Mutating an antibody against the ribonuclease P protein

The starting design was an antibody Fv set against the protein component of ribonuclease P from Betaproteobacteria. Its CDR-H3 loop lay across a hydrophobic patch, while acidic light-chain residues faced the target's arginines and lysines. All structures and binding effects described here are a computer model's estimates, and none was measured.

Target sequence: MVTSAKLSAAHRLLSEDGFDRTVQAENIADKHFRIFFARNNKSNARLGIIASKKILPGAVDRNRIKRVIREAFRQHSIKAQKLDIVVMVRRACAQETGVRNVNLEILLTRVENRCAES

Starting design: VH: QVQLVQSGAEVKKPGSSVKVSCKASGGAFQNQALSWVRQAPGQGLEWMGGISPFSGKPNYAQKFQGRVTITADESTSTAYMELSSLRSEDTAVYYCARWVRTITRDHGHVYSYIEIWGQGTTVTVSS VL: QSALTQPASVSASPGQSITISCTGTSSDDDDFDDASWYQQHPGKAPKLLIFDESDRSSGVSHRFSGSKSGNTASLTISGLQAEDEADYYCASDDDSDHWVFGTGTKVTVL

In silico complex, binder last:
């Protein structure tokens, strides 16, 4: 149970090409996050995270929000979709205490629904 | 050196339509995001809509929804903006513009900018 | 998001510095994520000056600098020269690839 939340390497967007392609594709946002997404030719979704030093200067804070994002993605049905997903942390997220993954779950569902429409 | 060359000036009557063309020269049109922006005399820049080569779907500002149609013809490297039901307040210079979105090498952040502007097309709507 | 607010005009003498603000219409800090700046001389199309908040486009003088703090982007022109007399616009890419422009600032060199 303790390590079941870890996101496997197959679900990580690691290539520079994957980030570049995905940020040039569609996106949607709320006040906390912006999500870029593009279809892939893999068996599952892959997650990349943008948490800039400009918005989150402390490494501890960047790692904390990345963990929140990974956990929300791991628990979401979008993980099984053939999508590359880049989640970008916005300034409002960095400035609010107690940010929860509830907003990210809703935003991930919006991405999933947007992809079903096409 | 990519350039965006637009069609010539137009004079139109109220209630008619105008179709402005925007041709990319000196480079490939493929995979380029285009927007249409207008500027009424003495006024600021107003985004009308655009088309993304990645989705192929146009999007429009709410103000112009239902009156504007944006299309692209990749074989001729030409985009089009058609505005219908013209009114006198549609008198403006109409620009096409190429914009890009990219990520820094360290994947630290994403940014967008309008790289190239067409020379503009003056549309005058008068009785 | 309907527009980014800029002062209508700014004037200064040659050699002075000016700063043009560009502020989102919402009180939230995430009204826009980044900013770019455009210069427009009368009768001409806009021209890119600054992208990614502070990076100068090719051929743009180092007298132009940009920054962004919270919901406000700023363009600074140092060593003001006669040719800097123009209109200046900020812009941001909104979600779904909607663009939002600032209201525009006329710079007058005295």
């Amino acid at each position: 149970m303790v390590t079941s939340a870890k996101l496997s390497a197959a679900h990580r967007l690691l290539s520079e090409d994957g980030f570049d392609r995905t940020v040039q594709a569609e996106n949607i946002a709320d006040k906390h996050f912006r999500i870029f997404f593009a279809r892939n030719n893999k068996s599952n979704a892959r997650l990349g995270i943008i948490a800039s030093k400009k918005i989150l200067p402390g490494a501890v804070d960047r790692n904390r929000i990345k963990r929140v994002i990974r956990e929300a993605f791991r628990q979401h049905s979008i993980k099984a979709q053939k999508l590359d997903i880049v989640v970008m942390v916005r300034r409002a997220c960095a400035q609010e205490t107690g940010v929860r993954n509830v907003n990210l779950e809703i935003l991930l569902t919006r991405v999933e629904n947007r992809c079903a429409e096409s | 050196q990519v350039q965006l060359v637009q069609s010539g000036a137009e004079v139109k009557k109220p209630g008619s339509s105008v179709k402005v063309s925007c041709k990319a020269s000196g480079g490939a049109f493929q995979n380029q995001a285009l927007s249409w922006v207008r500027q009424a005399p003495g006024q600021g820049l107003e985004w009308m809509g655009g088309i993304s080569p990645f989705s192929g779907k146009p999007n429009y500002a709410q103000k112009f929804q239902g009156r504007v149609t944006i299309t692209a013809d990749e074989s001729t490297s030409t985009a089009y903006m058609e505005l219908s039901s013209l009114r006198s307040e549609d008198t403006a210079v109409y620009y096409c513009a190429r914009w890009v979105r990219t990520i820094t090498r360290d994947h630290g952040h994403v940014y967008s900018y309008i790289e190239i502007w067409g020379q503009g097309t003056t549309v005058t709507v008068s009785s | 998001q309907s527009a980014l607010t800029q002062p209508a005009s700014v004037s200064a003498s040659p050699g002075q510095s000016i700063t043009i603000s560009c502020t989102g219409t919402s009180s939230d800090d995430d009204d826009f994520d980044d900013a770019s700046w455009y210069q427009q001389h009368p009768g001409k199309a806009p021209k890119l000056l600054i992208f990614d908040e502070s990076d100068r486009s090719s051929g743009v003088s180092h007298r132009f600098s940009g920054s962004k703090s919270g919901n406000t982007a700023s363009l600074t022109i140092s060593g003001l020269q006669a040719e800097d007399e123009a209109d200046y616009y900020c812009a941001s890419d909104d979600d779904s690839d909607h663009w939002v422009f600032g209201t525009g600032t006329k710079v007058t060199v005295l």

Antibody residues carry H: or L: for the heavy or light chain and are numbered sequentially along each chain. Residues without a prefix belong to the target.

H:Ile103, H:His107 and H:Val110 together covered Phe19, Val23, Phe36, Ile50 and Met88. H:Arg101 lay against Val23 and Phe36 and hydrogen-bonded to the backbone of Val23 and Ala25. Salt bridges joined L:Asp33 to Arg34 and Arg90, and L:Glu53 to Lys54. Each trial was built on and compared with the template, meaning the best design so far.

Trial 1, H:G108Y + L:D33S, was predicted to be neutral. The tyrosine rested on Ser52 and Lys53, where glycine had only grazed Ile50 and Ser52. The serine gave up the salt bridges to Arg34 and Arg90, but the antibody shifted and L:Asp31 paired with Arg34 instead. Gains and losses may have cancelled, and the starting design remained the template.

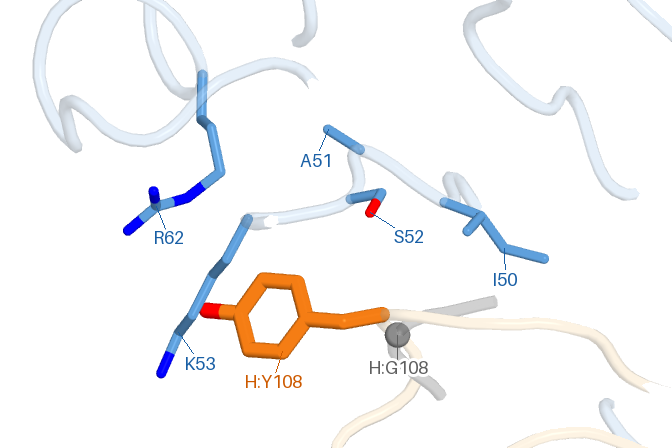
H:G108Y near Ile50, Ser52 and Lys53, with the old side chain in gray, the new one in orange and target residues in blue. Here and below, any dashes link polar atoms that lie close in one sampled model; the text follows the consensus of the predictions, so the two can differ.

In trial 2, L:D95A left predicted binding about the same. This CDR-L3 aspartate had only brushed Asn27, Ala29 and Arg34, and alanine did likewise. With no steady salt bridge to Arg34, the charge apparently contributed little.

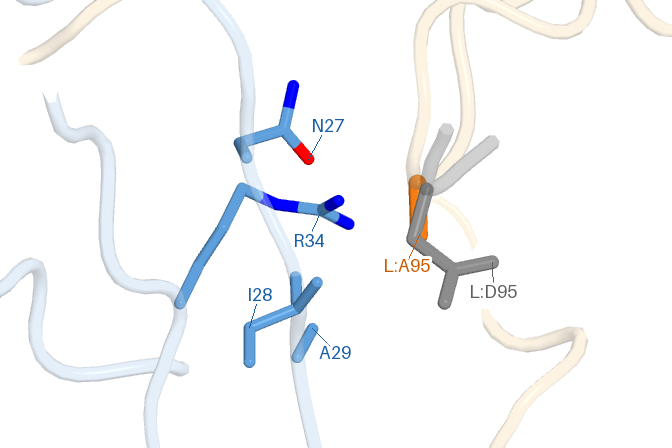
L:D95A with Asn27, Ile28, Ala29 and Arg34.

Trial 3 combined H:I103V + L:D30W, and the prediction was neutral. The smaller valine held on to Phe19 and Val23 but lost Asp20 and Ile50. In CDR-L1, tryptophan spread over the target's Asp30, Lys31 and Arg90, while the backbone hydrogen bond to Arg90 disappeared. Its extra surface may have offset what was lost.

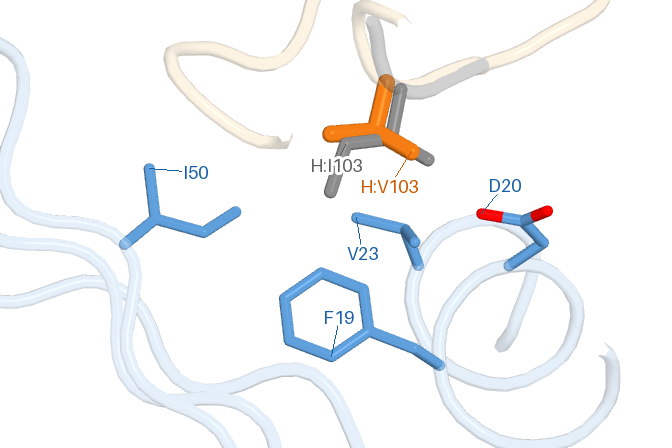
H:I103V with Phe19, Asp20, Val23 and Ile50.

Trial 4, H:R101I + L:D31Y, gave a large predicted loss. Isoleucine could not supply arginine's side-chain hydrogen bonds to the backbone of Val23 and Ala25, and tyrosine replaced a small acid at the fringe of Arg90. The mutant could not be placed reliably on the target, so there were no new contacts to show which mutation did the damage.

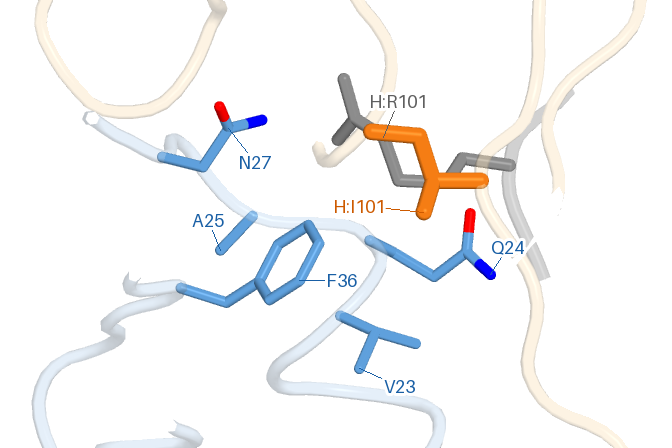
H:R101I with Val23, Gln24, Ala25 and Phe36.

Trial 5 made H:I103V alone, which was predicted to be neutral. This time valine reached Phe19, Asp20, Val23 and Ile50, just as isoleucine had. Either branched hydrophobic side chain seemed able to cover this spot between helix and strand.

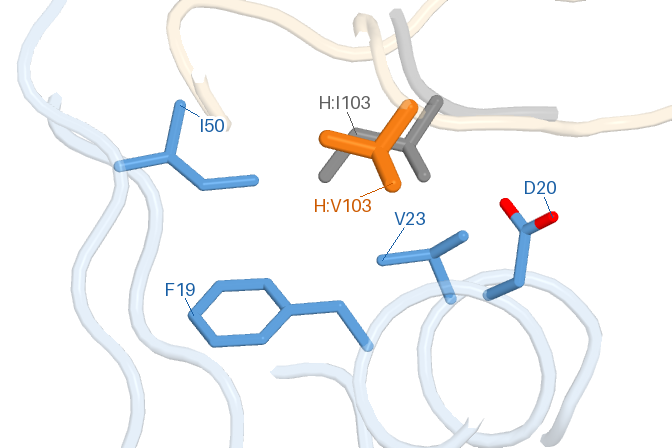
H:I103V among Phe19, Asp20, Val23 and Ile50.

With H:R101S, trial 6 produced no clear predicted change. Serine lost arginine's packing against Val23 and Phe36, but it still hydrogen-bonded to the Val23 backbone, and its own backbone bonded to Gln24. H:Ser52 also engaged Gln24. A positive charge at H:101 therefore looked dispensable when other polar contacts could form.

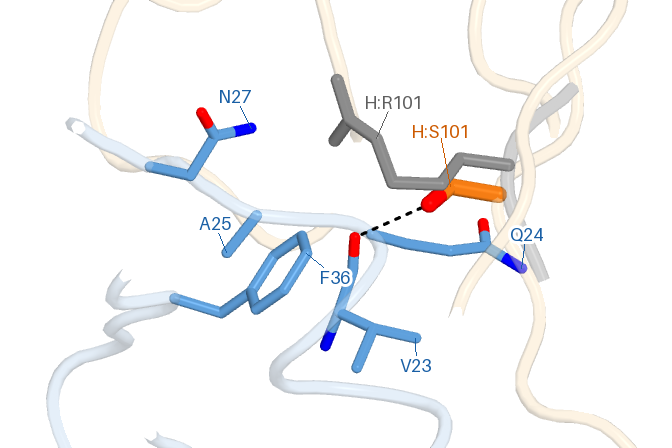
H:R101S with Val23, Gln24, Ala25 and Phe36.

Trial 7, L:D97N, was predicted to be beneficial. The aspartate in CDR-L3 had hydrogen-bonded to Asn27, whereas asparagine bonded to the backbone of Ala25. An amide can donate a hydrogen bond to a backbone carbonyl, which a carboxylate cannot, and that may explain the gain. CDR-H2 also settled on this target loop, with H:Ser52 and H:Phe54 meeting Glu26 and H:Pro53 meeting Ala25. This design became the template.

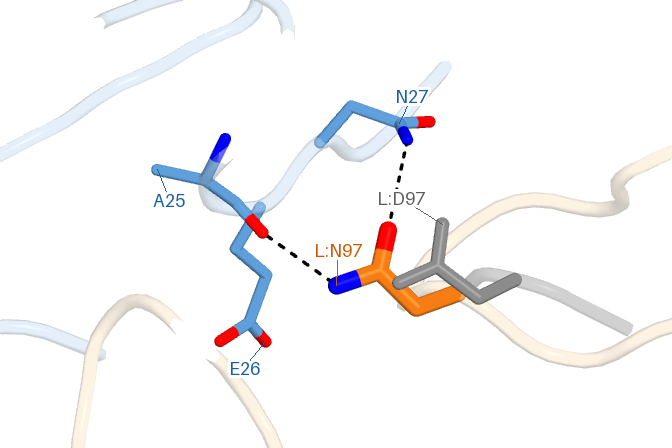
L:D97N with Ala25, Glu26 and Asn27.

In trial 8, H:R105Y + L:D93E was predicted to be deleterious. In the template, H:Arg105 of CDR-H3 lay against Glu16 and formed a salt bridge with it, but tyrosine found no lasting partner. Neither acid at L:93 engaged the target. The missing charge pair was the most visible explanation, although an indirect effect of L:D93E remained possible.

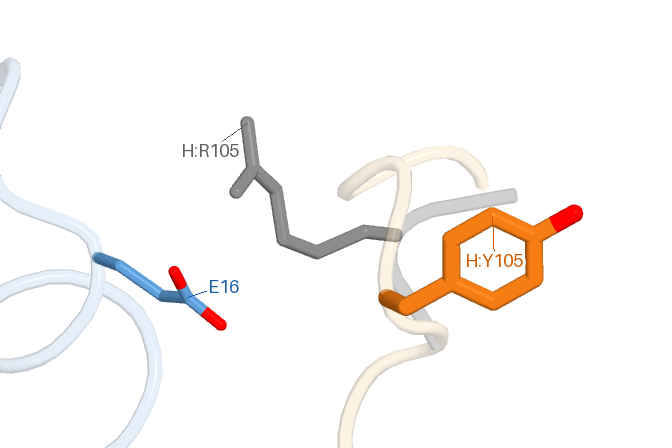
H:R105Y with Glu16.

Trial 9, H:V100R, brought a predicted loss. Neither valine nor arginine made steady contact with the target, so direct contacts did not explain it. A long, charged side chain near the base of CDR-H3 may have disturbed the neighboring loops, and CDR-H2 did lose contacts with Ala25 and Glu26.

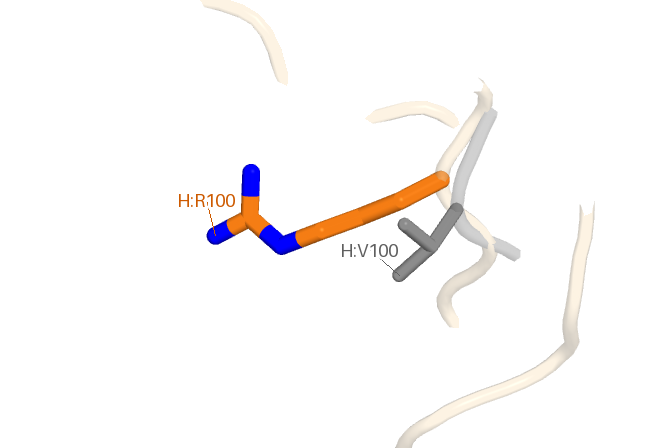
H:V100R, with no target residue close enough to be drawn.

For trial 10, L:D30Q, the predicted effect was neutral. In this template the aspartate only skimmed Arg90, and glutamine had no regular partner. There was apparently little at this position to lose.

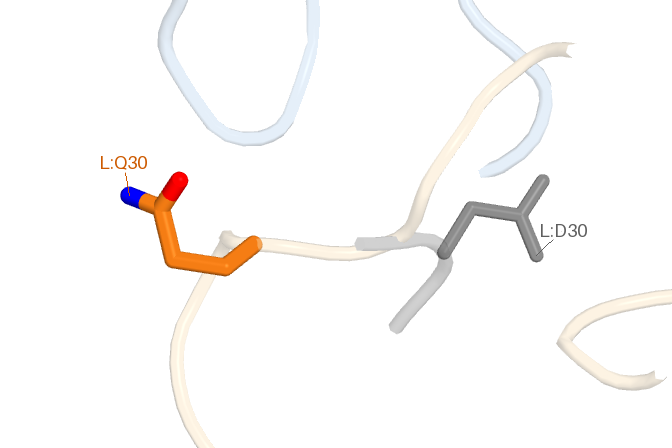
L:D30Q, with the old binder laid onto the new pose and no target residue close enough to be drawn.

Trial 11 paired H:R105Y + L:D95A and was predicted to be deleterious. Tyrosine made only glancing contact with Glu16 in place of the salt bridge, and alanine lost the aspartate's packing against Ile28. Since L:D95A alone had been neutral, suspicion again fell on the loss of H:Arg105, though that earlier result came from a different template.

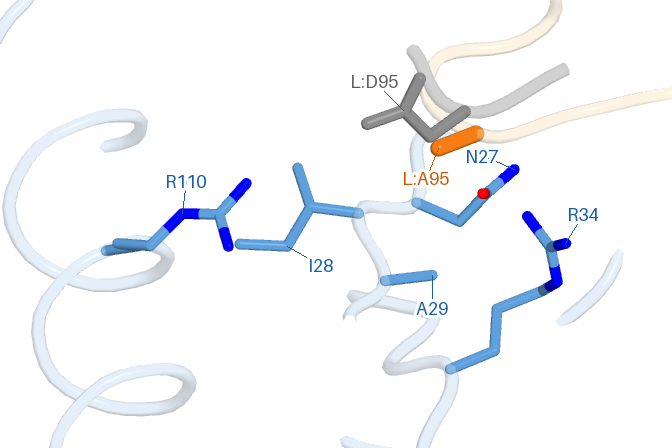
L:D95A with Asn27, Ile28, Ala29, Arg34 and Arg110.

Trial 12, H:R101T + H:R105H, was predicted to be strongly deleterious. Threonine touched Val23 and Gln24 but lost Phe36, as well as the hydrogen bond to the Val23 backbone that both arginine and serine had made. Histidine, shorter than arginine and mostly uncharged, scarcely reached Glu16. Losing these polar anchors together may account for the size of the drop, but their shares could not be separated.

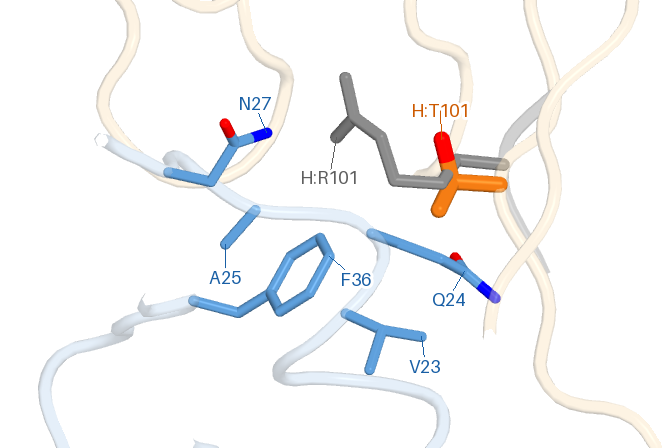
H:R101T with Val23, Gln24, Ala25 and Phe36.

H:S52H, in trial 13, gave a predicted loss. The CDR-H2 serine had hydrogen-bonded to Glu26, while histidine merely leaned on it. Next door, H:Pro53 left Ala25, and H:Phe54 moved from Glu26 and Phe37 to Arg21. The ring may have been too bulky for the position.

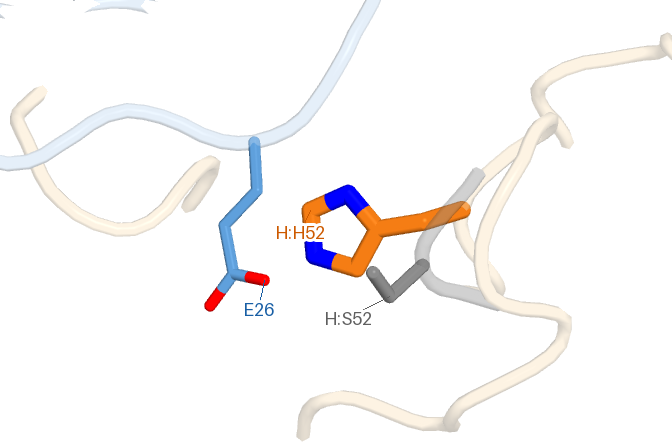
H:S52H with Glu26.

Trial 14, H:G108N + H:V110L, gave a predicted gain. Where glycine had hardly met the target, asparagine rested on Ser52 and Lys53 and hydrogen-bonded to the Lys53 backbone. Leucine kept valine's contacts with Val23, Phe36 and Met88 and extended to Ile50, plausibly filling the hydrophobic patch more fully. Either mutation, or both, could have been responsible.

The antibody also shifted, forming backbone hydrogen bonds from H:Ile103 to Asp20 and from L:Asp95 to Asn27. The CDR-H2 contacts acquired in trial 7 disappeared, which suggested they were not essential. Both mutations joined L:D97N in the template.

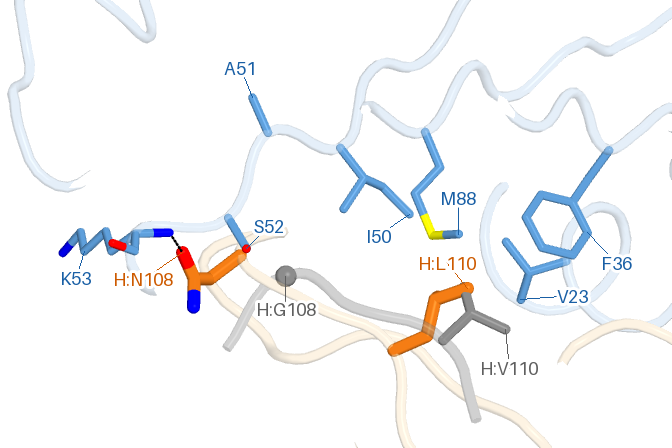
H:G108N + H:V110L with Val23, Phe36, Ile50, Ser52, Lys53 and Met88.

In trial 15, H:F54M + H:N108F led to a large predicted loss. Methionine kept Arg21 and Ala25 but not Gln24. Phenylalanine at H:108 lost the hydrogen bond to Lys53 and sat only loosely by Ile50, Ala51 and Ser52. The pose moved, salt bridges were rearranged, and CDR-H3 lost its hydrogen bonds to Asp20. This was consistent with a useful role for asparagine, although the methionine could also have contributed to the loss.

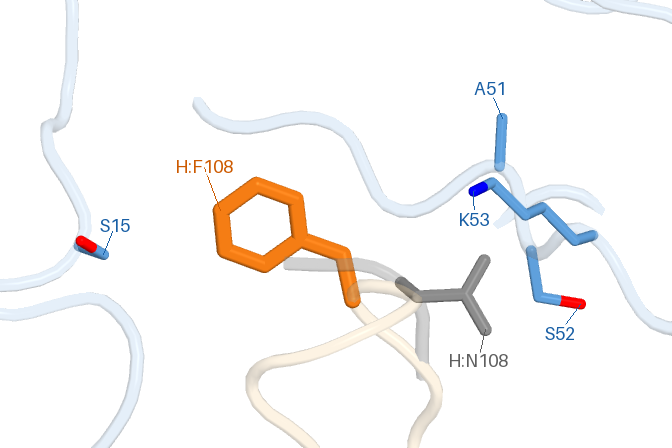
H:N108F with Ser15, Ala51, Ser52 and Lys53.

Trial 16, H:S55M, was predicted to be deleterious. The serine had no steady target contact in this template, and methionine reached Ala25 and Glu26. However, CDR-H3 lost contacts with Phe19, Asp20 and Lys53. Added bulk in CDR-H2 seemed to come at the expense of a more valuable fit elsewhere.

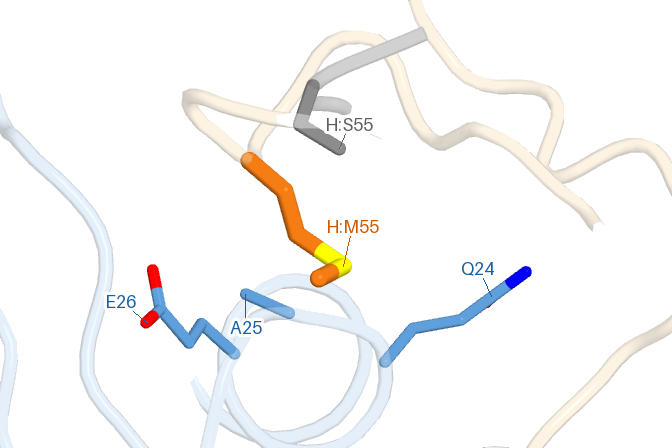
H:S55M with Gln24, Ala25 and Glu26.

For H:S55M + H:K57R, trial 17 returned a predicted loss. Neither original residue had held the target. Methionine now lay on Ala25 and Ala38, and arginine formed a salt bridge with Glu26 but came close to the like charges of Arg39 and Arg114. Meanwhile H:Asn108 lost its packing against Lys53, and L:Glu53 parted from Lys54. Repulsion may have offset the new salt bridge, though H:S55M had been unfavorable even alone.

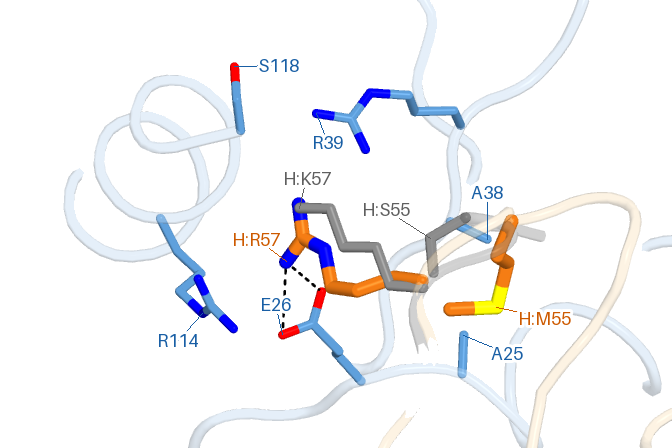
H:S55M + H:K57R with Ala25, Glu26, Ala38, Arg39 and Arg114, with the old binder laid onto the new pose.

The best design overall was that of trial 14, carrying H:G108N + H:V110L + L:D97N. It represented a large predicted gain over the start, and its interface was modelled with moderate confidence.

Final design: VH: QVQLVQSGAEVKKPGSSVKVSCKASGGAFQNQALSWVRQAPGQGLEWMGGISPFSGKPNYAQKFQGRVTITADESTSTAYMELSSLRSEDTAVYYCARWVRTITRDHNHLYSYIEIWGQGTTVTVSS VL: QSALTQPASVSASPGQSITISCTGTSSDDDDFDDASWYQQHPGKAPKLLIFDESDRSSGVSHRFSGSKSGNTASLTISGLQAEDEADYYCASDDDSNHWVFGTGTKVTVL

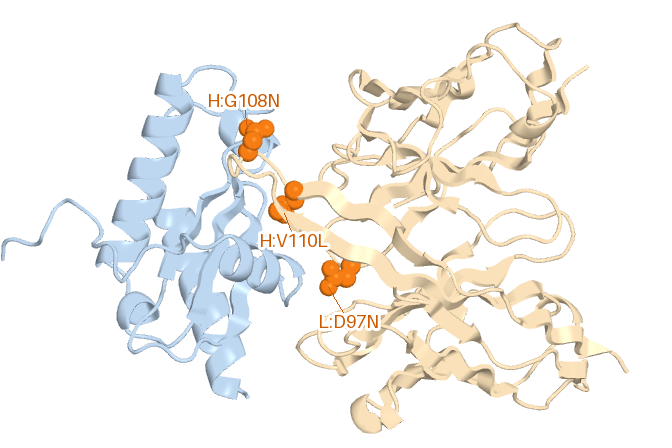
The final complex, with the target in pale blue, the binder in pale orange and the side chains that differ from the start as orange spheres.

Against this target, the predictions favored a CDR-H3 that covered the patch of Phe19, Val23, Phe36, Ile50 and Met88 with branched hydrophobic side chains and made hydrogen bonds around its rim. Isoleucine or valine served at H:103, with H:His107 against Phe19. Leucine at H:110 and asparagine at H:108 were favored as a pair. Side chains that bonded to the target's backbone were a recurring feature: arginine or serine at H:101 for Val23, asparagine at H:108 for Lys53, and asparagine at L:97 for Ala25, although that last bond was not among the final pose's main contacts. Around this core, H:Thr102 bonded to Asp20, H:Phe54 covered Arg21, Gln24 and Ala25, L:Asp95 met Asn27 and Arg34, and the acids L:Asp33 and L:Glu53 paired with Arg91 and Lys54.

The predictions also favored keeping arginine at H:105, since every design that replaced it fared worse, though always with a second mutation present. The same caveat applied to the large losses with isoleucine or threonine at H:101, and with phenylalanine at H:108 alongside methionine at H:54. The clearest things to avoid were arginine at H:100, histidine at H:52 and methionine at H:55, all larger side chains placed outside the central patch.